# A nanobody against dynein light chain Tctex-type 1-like

The starting design was a nanobody of 123 residues, modelled against the helical face of a dynein light chain Tctex-type 1-like protein.

Target sequence: MALTTVLVSVEGVIGGNAYQHNKVNQWTSNVVEQCLNQLTKLGKPFKYIVTCVIMQKNGAGLHTASSCFWDNTTDGSCTVRWENKTMYCIVSVFGLAI

Starting nanobody: QVQLQESGGGLVQPGGSLRLSCAASGDLSSMTAVGWYRQAPGHQRELVAVKLSSGMTEYTESVKGRFTISRDNARKMVYLQMNSLKPEDTAVYYCNAQNATARGGYNEYYDYWGQGTQVTVSS

A model of the two together, with the target as the first chain:
């Protein structure tokens, strides 16, 4: 569920657009807010942290990593890579059970 | 809005193939995503495949390399080609379409489901 929630959210905010430097700050914020809105509608007792990176495709590489010290039996994370012809969008979701 | 109707399910032997079809009435081309989900008795409905309007696809791990989702907007069809079928693939398969449009930090979210088609893989 989280995977498709994130992918559909990203597609809804920036799908159909080419990279635009003057809009990416707003797009990044909108992706995060959309993901949070959809995740909170699940109604589960979780705290969420969502990060979003939008990067123009220009031949440069990007690598990200994260590590968490938490309860592996109740908490989890999901990182999703979305792309189109001109940009990448990488979203990480961290869910921490209350 | 769209209405969805699946077809192509049936009984098949392990290792066999099936092609599921999903006919849409309404505007399929405006959907942010189309996909296939499945539900076996006693299990939660799970994602099988999704295809975004951008063309990006994603599959649940257990079907990667065996299943292929495709979308024909002109014919208003969504397909799932299922190869190398296993007994574990036995389930009711549901076609899904989603529309999510961002408006200043929120989306209107609409989710459309077919009625399902049974796929049974048994020797």
């Amino acid at each position: 569920m989280a995977l498709t929630t994130v992918l559909v959210s990203v597609e809804g905010v920036i799908g159909g657009n080419a990279y635009q430097h003057n809009k990416v700050n707003q797009w990044t914020s909108n992706v995060v807010e959309q993901c949070l809105n959809q995740l909170t509608k699940l109604g589960k007792p979780f705290k969420y942290i969502v990060t979003c990176v939008i990067m123009q495709k220009n031949g440069a590489g990007l690598h990200t990593a994260s590590s968490c010290f938490w309860d592996n039996t109740t908490d989890g994370s999901c990182t999703v890579r979305w792309e189109n012809k001109t940009m990448y969008c990488i979203v990480s979701v961290f869910g921490l059970a209350i | 809005q769209v209405q969805l109707q699946e077809s192509g399910g049936g009984l098949v032997q392990p290792g066999g193939s099936l092609r599921l079809s999903c006919a849409a009435s309404g505007d399929l081309s405006s959907m942010t995503a189309v996909g296939w989900y499945r539900q076996a008795p006693g299990h939660q409905r799970e994602l099988v495949a999704v295809k975004l309007s951008s063309g990006m696809t994603e599959y649940t791990e257990s079907v990667k390399g065996r299943f292929t989702i495709s979308r024909d907007n002109a014919r208003k069809m969504v397909y799932l080609q299922m190869n190398s079928l296993k007994p574990e693939d036995t389930a009711v398969y549901y076609c899904n379409a989603q529309n999510a449009t961002a408006r200043g930090g929120y989306n209107e979210y609409y989710d459309y489901w077919g009625q399902g088609t049974q796929v049974t893989v048994s020797s």

Residues are numbered sequentially along each chain, not by an antibody scheme. All structures were computed, and every effect on binding is a prediction drawn from them, not a measurement.

The nanobody lay mainly along the target's first helix. Framework L47 and CDR2 V50 rested on target T4, while T32 of CDR1 covered target V8 and E11. In CDR2, L52 packed against target L7 and E11, S53 and S54 hydrogen-bonded to E11, M56 met L7 and W82, and E58 met L3 and L7. In CDR3, Q98 touched target V8, and the backbone of N107 bonded to Q34 on a second target helix.

Each mutant was made from, and compared with, the best design so far, called the reference. All changes were in the nanobody.

## CDR3 and the two target helices

The first mutant combined A33P, E58P and Y109P, and the predicted consequence for binding was a loss. Originally A33 had grazed target V8, E58 had packed against L3 and L7, and Y109 had brushed Q38. The mutant could not be placed reliably on the target. Proline restricts the backbone and removes its amide hydrogen, so any of these changes may have distorted the binding surface.

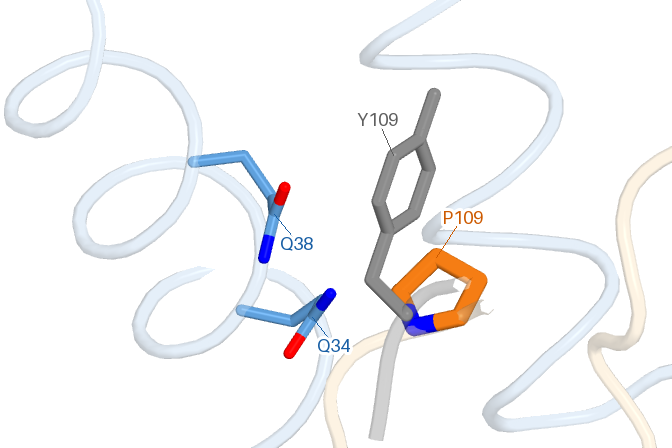
Y109P, overlaid on the earlier pose near target Q34 and Q38, with the old side chain gray, the new one orange and target residues blue. Only one of the repeated predictions is pictured each time, with dashes for its possible hydrogen bonds; the text counts only contacts that most of the models share.

The S53A, R103T, Y109W mutant was expected to bind more strongly than the reference. Whereas tyrosine had only brushed target Q38, W109 lay against T5, V8, S9, Q34 and Q38, spanning both helices. Its broad ring plausibly outweighed the loss of hydrogen bonds from S53 to target E11 and from N107 to Q34, although its effect was not isolated. Position 103 made no lasting contact before or after. This mutant became the reference.

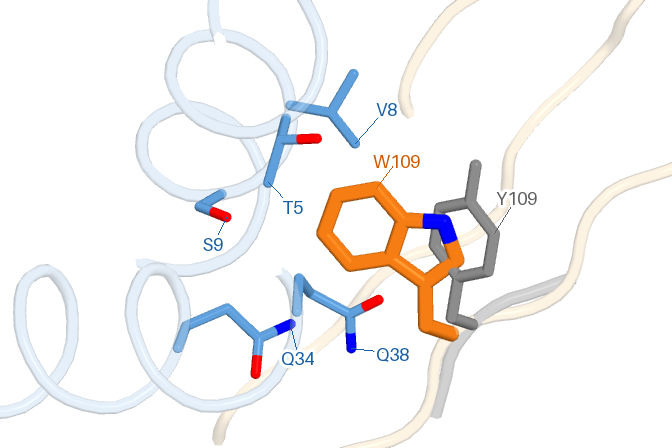
Y109W among target T5, V8, S9, Q34 and Q38.

## Around target V8 and E11

Set against this reference, the T32I, S54K mutant had far inferior predicted binding. T32 had covered target V8 and E11, and S54 had hydrogen-bonded to E11. No dependable pose remained. Lysine might seem a natural partner for glutamate, but an opposite charge does not guarantee the geometry that a short hydrogen bond needs.

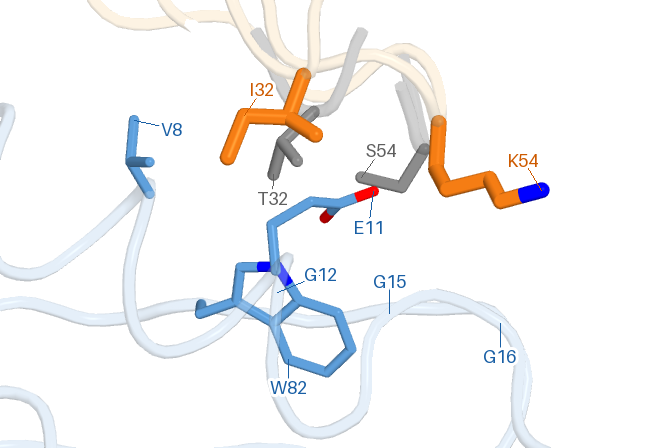
T32I and S54K near target V8, E11 and W82.

With T32N, T103Y and W109L, the nanobody was modelled to bind much more loosely, and its position became uncertain. Position 103 had offered no steady contact, but the other changes replaced residues seated on target V8. Leucine probably could not bridge the helices as tryptophan had, and asparagine lacked threonine's methyl group.

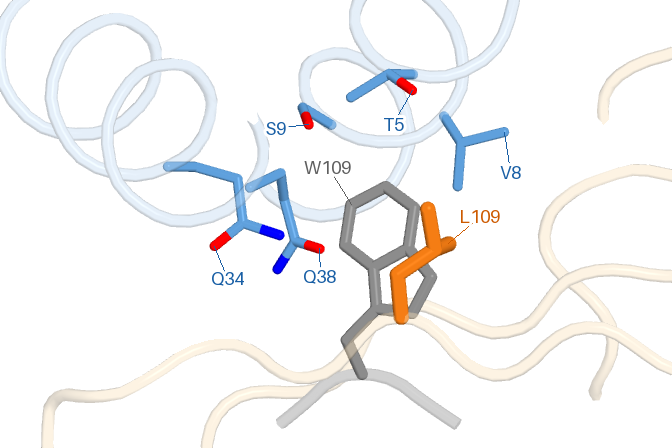
W109L beside target T5, V8, S9, Q34 and Q38.

The T32I, A33K, A53F mutant engaged the target far less strongly in the prediction, with no well-defined complex. All three side chains grew where T32 had packed on target V8 and E11, A33 had skimmed V8 and A53 had skimmed E11. Crowding against the helix was a reasonable explanation.

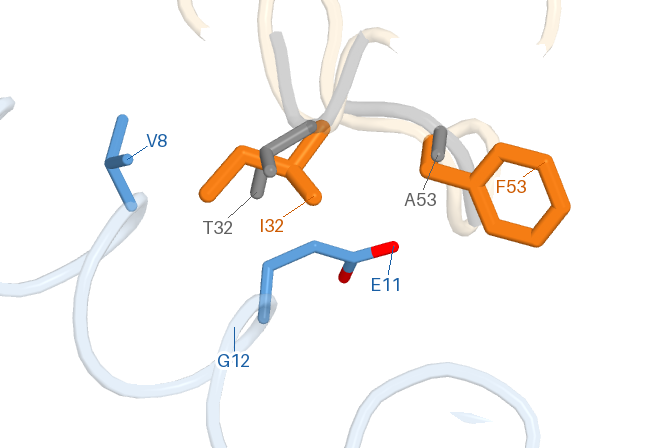
T32I and A53F, overlaid on the earlier pose near target V8, E11 and G12.

For A33E, E58I and A102L, the computed result was a large loss. A33 had lain close to target V8, E58 against L7, and A102 at the edge of G12 and V13. Without a reliable pose the cause stayed open, though glutamate at 33 would have brought a charge near a hydrophobic side chain.

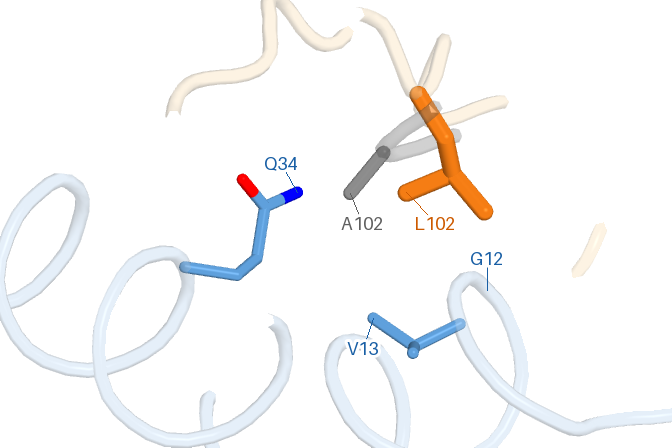
A102L, overlaid on the earlier pose near target G12, V13 and Q34.

## CDR2 and the surface around target L7

The L52Y, Q98F mutant was expected to bind much more weakly than the reference. L52 had fitted against target L7 and E11, and Q98 against V8. No convincing pose emerged, perhaps because rigid aromatic rings could not occupy the same spaces.

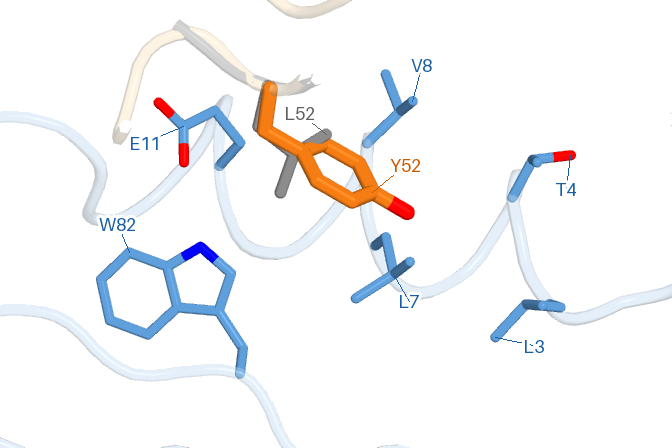
L52Y, overlaid on the earlier pose near target L7, V8, E11 and W82.

When M56I, E58L and G104H were compared with the reference, predicted binding was essentially indistinguishable. I56 kept target W82 but lost L7, and L58 touched L3 instead of L7. H104 packed against and hydrogen-bonded to target Q26, where glycine had only skimmed N30. Elsewhere, L52 gained target V8 and the backbone of E108 bonded to Q34. Gains and losses apparently balanced, and the reference was kept.

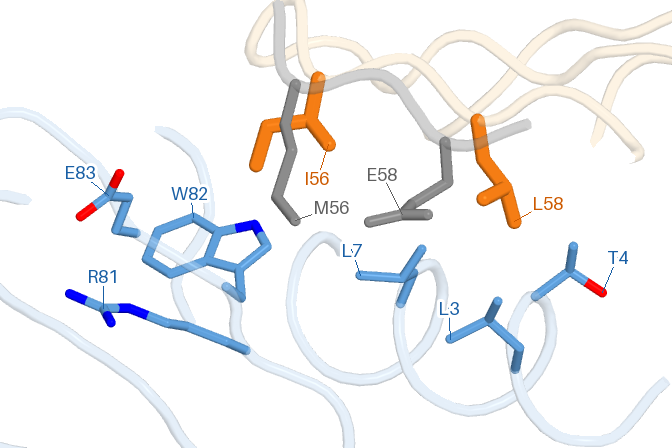
M56I and E58L near target L3, L7 and W82.

Carrying L52S, A100E and N107P, the nanobody was predicted to hold the target far more loosely and had no settled pose. Serine removed most of the side chain that had covered target L7 and E11. Glutamate added bulk and charge where A100 had grazed target V8, G12 and Q34, while proline constrained a position that had packed on Q34. Any of these could have been responsible.

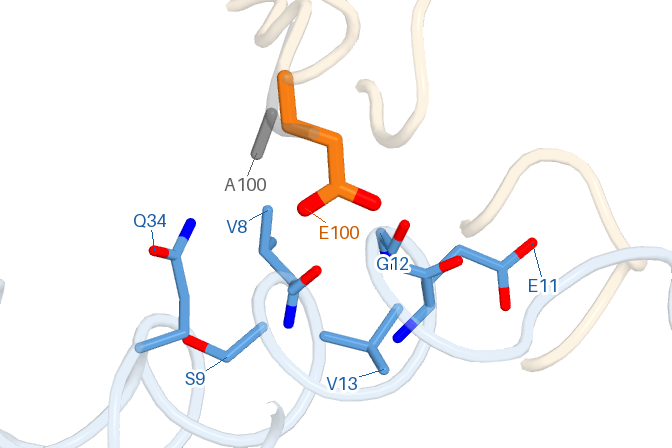
A100E, overlaid on the earlier pose near target V8, G12 and Q34.

The L52H, A102V, G104R mutant also engaged the target far less strongly in the model, which could not place it confidently. Histidine put a polar ring where leucine had met target L7. The other changes enlarged small CDR3 residues that had lightly touched target G12 and V13, and N30, respectively.

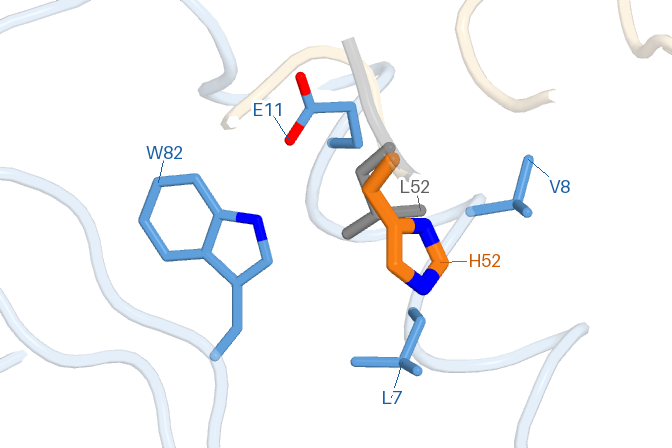
L52H, overlaid on the earlier pose near target L7, V8, E11 and W82.

Combining L52H with S54D and A100V gave a large predicted loss and no trustworthy pose. Besides giving up leucine's fit against target L7, this mutant replaced a hydrogen-bond partner of target E11 with a like charge, which could have repelled it. Valine also added bulk beside target V8, G12 and Q34.

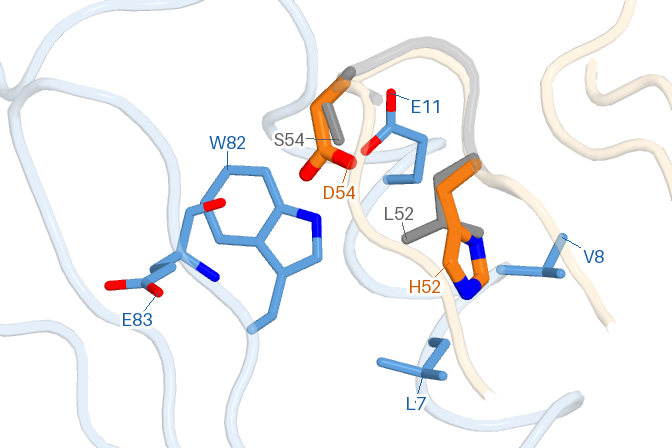
L52H and S54D, overlaid on the earlier pose near target L7, E11 and W82.

## The polar contacts at target E11 and Q34

The A53V, N107V, E108H mutant was expected to bind more weakly than the reference. V53 packed more fully against target E11 than alanine had, V107 retained the contact with Q34, and H108 lost the slight touch that glutamate had made there. These contacts did not clearly explain the decline, although valine offered no side-chain hydrogen bonds to either polar residue.

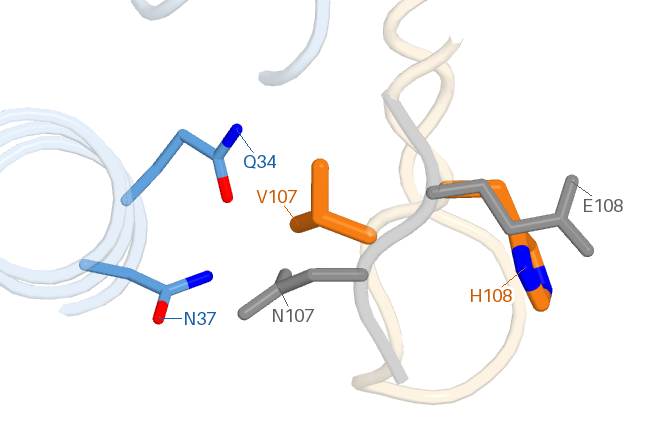
N107V and E108H near target Q34 and N37.

Measured against the same reference only by computation, the S54H, N107H mutant showed far superior predicted binding. H54 preserved serine's hydrogen bonds to target E11, packed against E11, W82 and N84, and bonded to the backbone of E83. It thus linked the first helix to a target strand. H107 went beyond asparagine's packing on target Q34, hydrogen-bonding to E33, Q34 and N37 and packing on E33 too. A102 also settled against Q34.

Histidine combines a flat surface with hydrogen-bonding nitrogens, which seemed to suit both sites, though their contributions were not separated. This mutant became the reference.

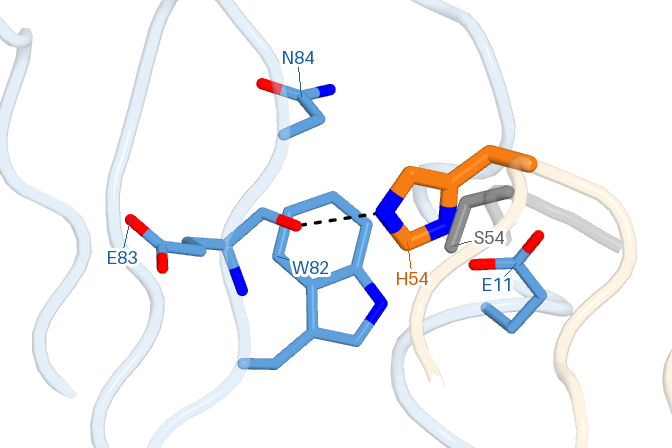
S54H among target E11, W82, E83 and N84.

With G104A and D111E, the nanobody was predicted to bind about as tightly as before. Neither position held a steady target contact in either form, and the loss of packing between V50 and target T4 made no evident difference. The reference stood.

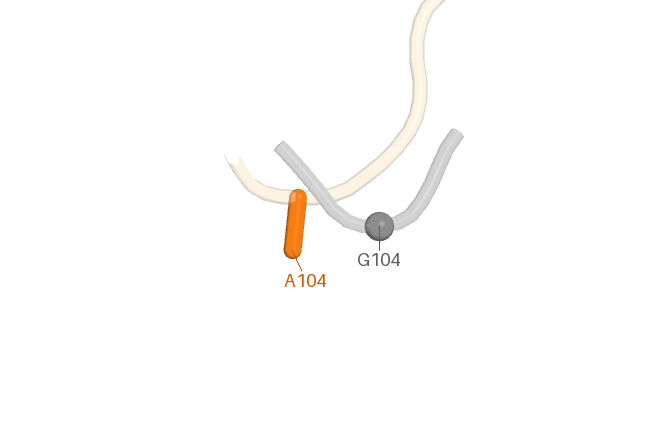
G104A, with no target residue close enough to be drawn.

## The CDR3 loop and CDR2 together

The Q98N, N99K, T101S mutant engaged the target more strongly in the prediction. N98 retained the packing on target V8, and position 99 still made no steady contact. T101 had only grazed target G12 and Q34, but the backbone of S101 bonded to Q34, as did that of E108. W109 lost target S9. The changes may have let the loop settle more closely around Q34, and all three were carried into the new reference.

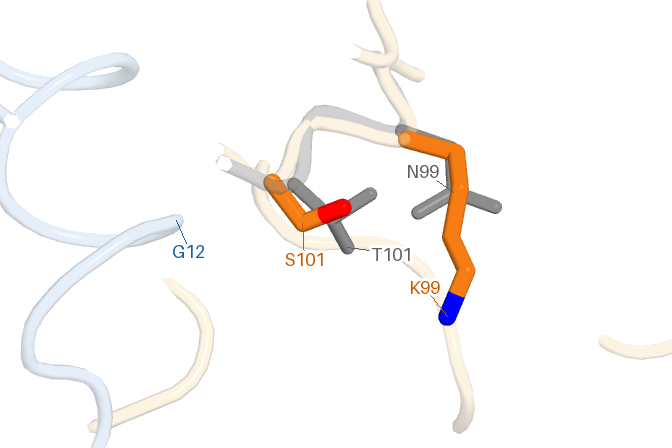
T101S and N99K, shown with target G12.

For L52F, M56V and E58R, the modelled consequence was a large loss, with no reliable pose. All three original residues had packed on target L7, with L52 also meeting E11 and M56 meeting W82. A wider ring, a shorter side chain and a reversed charge together probably disrupted this patch.

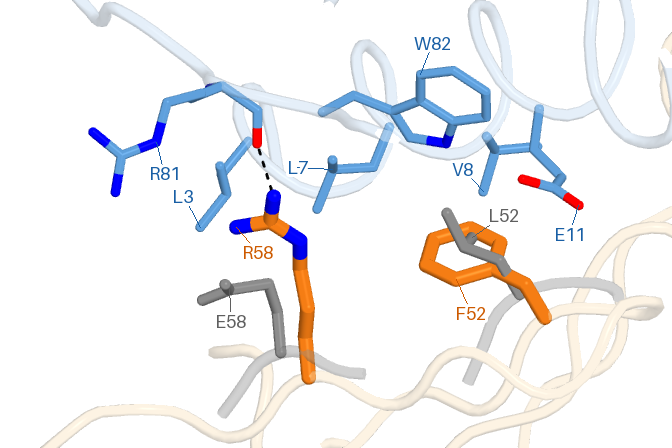
L52F and E58R near target L3, L7, E11 and W82.

The L52I, S101N, A102E mutant was expected to bind much more weakly than the reference. I52 still met target L7 and E11, but N101 lost the backbone bond to Q34. E102 left Q34 to pack on and bond with target N30, close to the like charge of E33. A53 lost a backbone bond to target E11, and H54 exchanged W82 and E83 for G15 and the backbone of G16. Repulsion and a shifted CDR2 plausibly outweighed a new bond from framework Y37 to target T4.

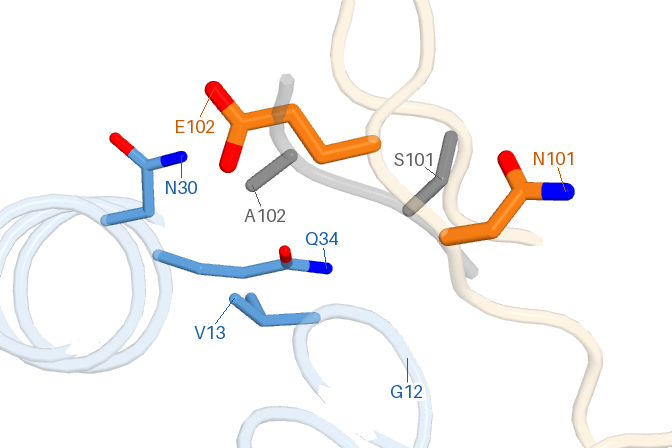
A102E and S101N near target G12, V13, N30 and Q34.

G104A and D111E were then set against the current reference, and predicted binding was again indistinguishable. Alanine, like glycine, only skimmed target N30, and position 111 remained without steady contact. Y37 bonded to target T4 and W109 regained S9, without appreciable benefit. The changes were not kept.

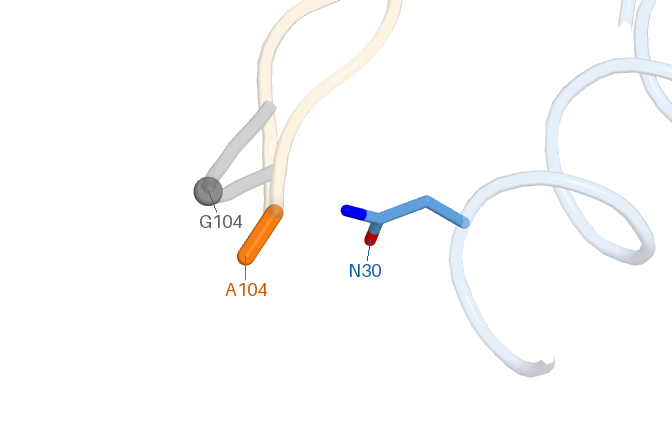
G104A beside target N30.

The L52F, S101R, T103G mutant was predicted to bind far more loosely and lacked a credible pose. Phenylalanine enlarged the residue fitted against target L7 and E11. Arginine put a long, charged side chain where the backbone of S101 had bonded to Q34, and glycine may have loosened the loop where T103 had grazed N30.

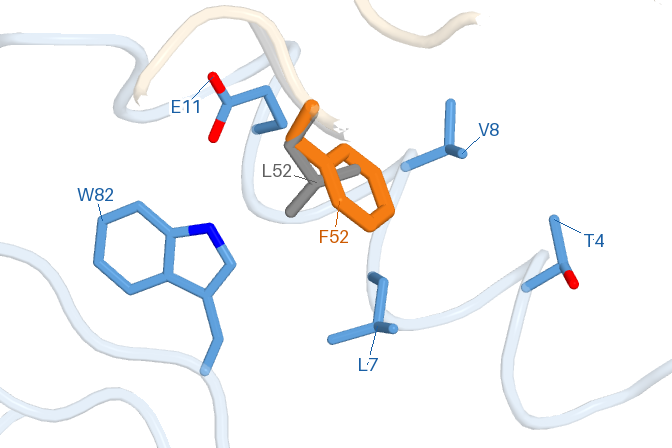
L52F, overlaid on the earlier pose near target L7, V8, E11 and W82.

## The complex as a whole

The best design was the reference established by Q98N, N99K and T101S, which also carried S53A, S54H, R103T, N107H and Y109W. Its interface was modelled with confidence, and its predicted binding far exceeded that of the start.

Final nanobody: QVQLQESGGGLVQPGGSLRLSCAASGDLSSMTAVGWYRQAPGHQRELVAVKLAHGMTEYTESVKGRFTISRDNARKMVYLQMNSLKPEDTAVYYCNANKASATGGYHEWYDYWGQGTQVTVSS

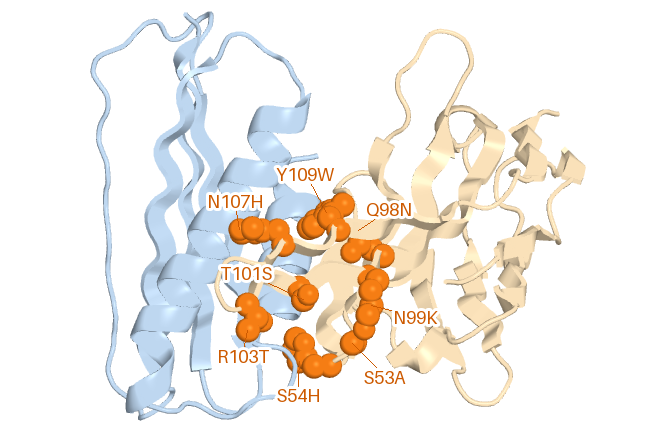
The final complex, with the target pale blue, the nanobody pale orange and side chains that differ from the start as orange spheres.

## What the target wants from a binder

The predictions favored a binder that covered target L7 and V8 while hydrogen-bonding to E11 and Q34. In CDR2, this meant leucine at 52 against target L7, a small residue at 53, and histidine at 54 joining E11 to the strand bearing W82. M56 and E58 completed the cover of L7, although an aliphatic pair was tolerated in one mutant. T32 of CDR1 stayed against target E11.

In CDR3, the predictions favored tryptophan at 109 across both target helices, histidine at 107 against E33 and Q34, and asparagine at 98 on V8. Small residues at 100 to 102 suited a loop held to target Q34 by the backbones of S101 and E108. Conservative changes at 104 and 111 mattered little.

Every mutant that replaced T32, A33 or L52 was predicted to bind worse, as were those with new prolines in the interface, larger residues at 100 to 102, or new acidic side chains near target E11 or E33. Because changes always came in groups, these preferences rested on recurring patterns and modelled contacts, and no single change was shown to be decisive.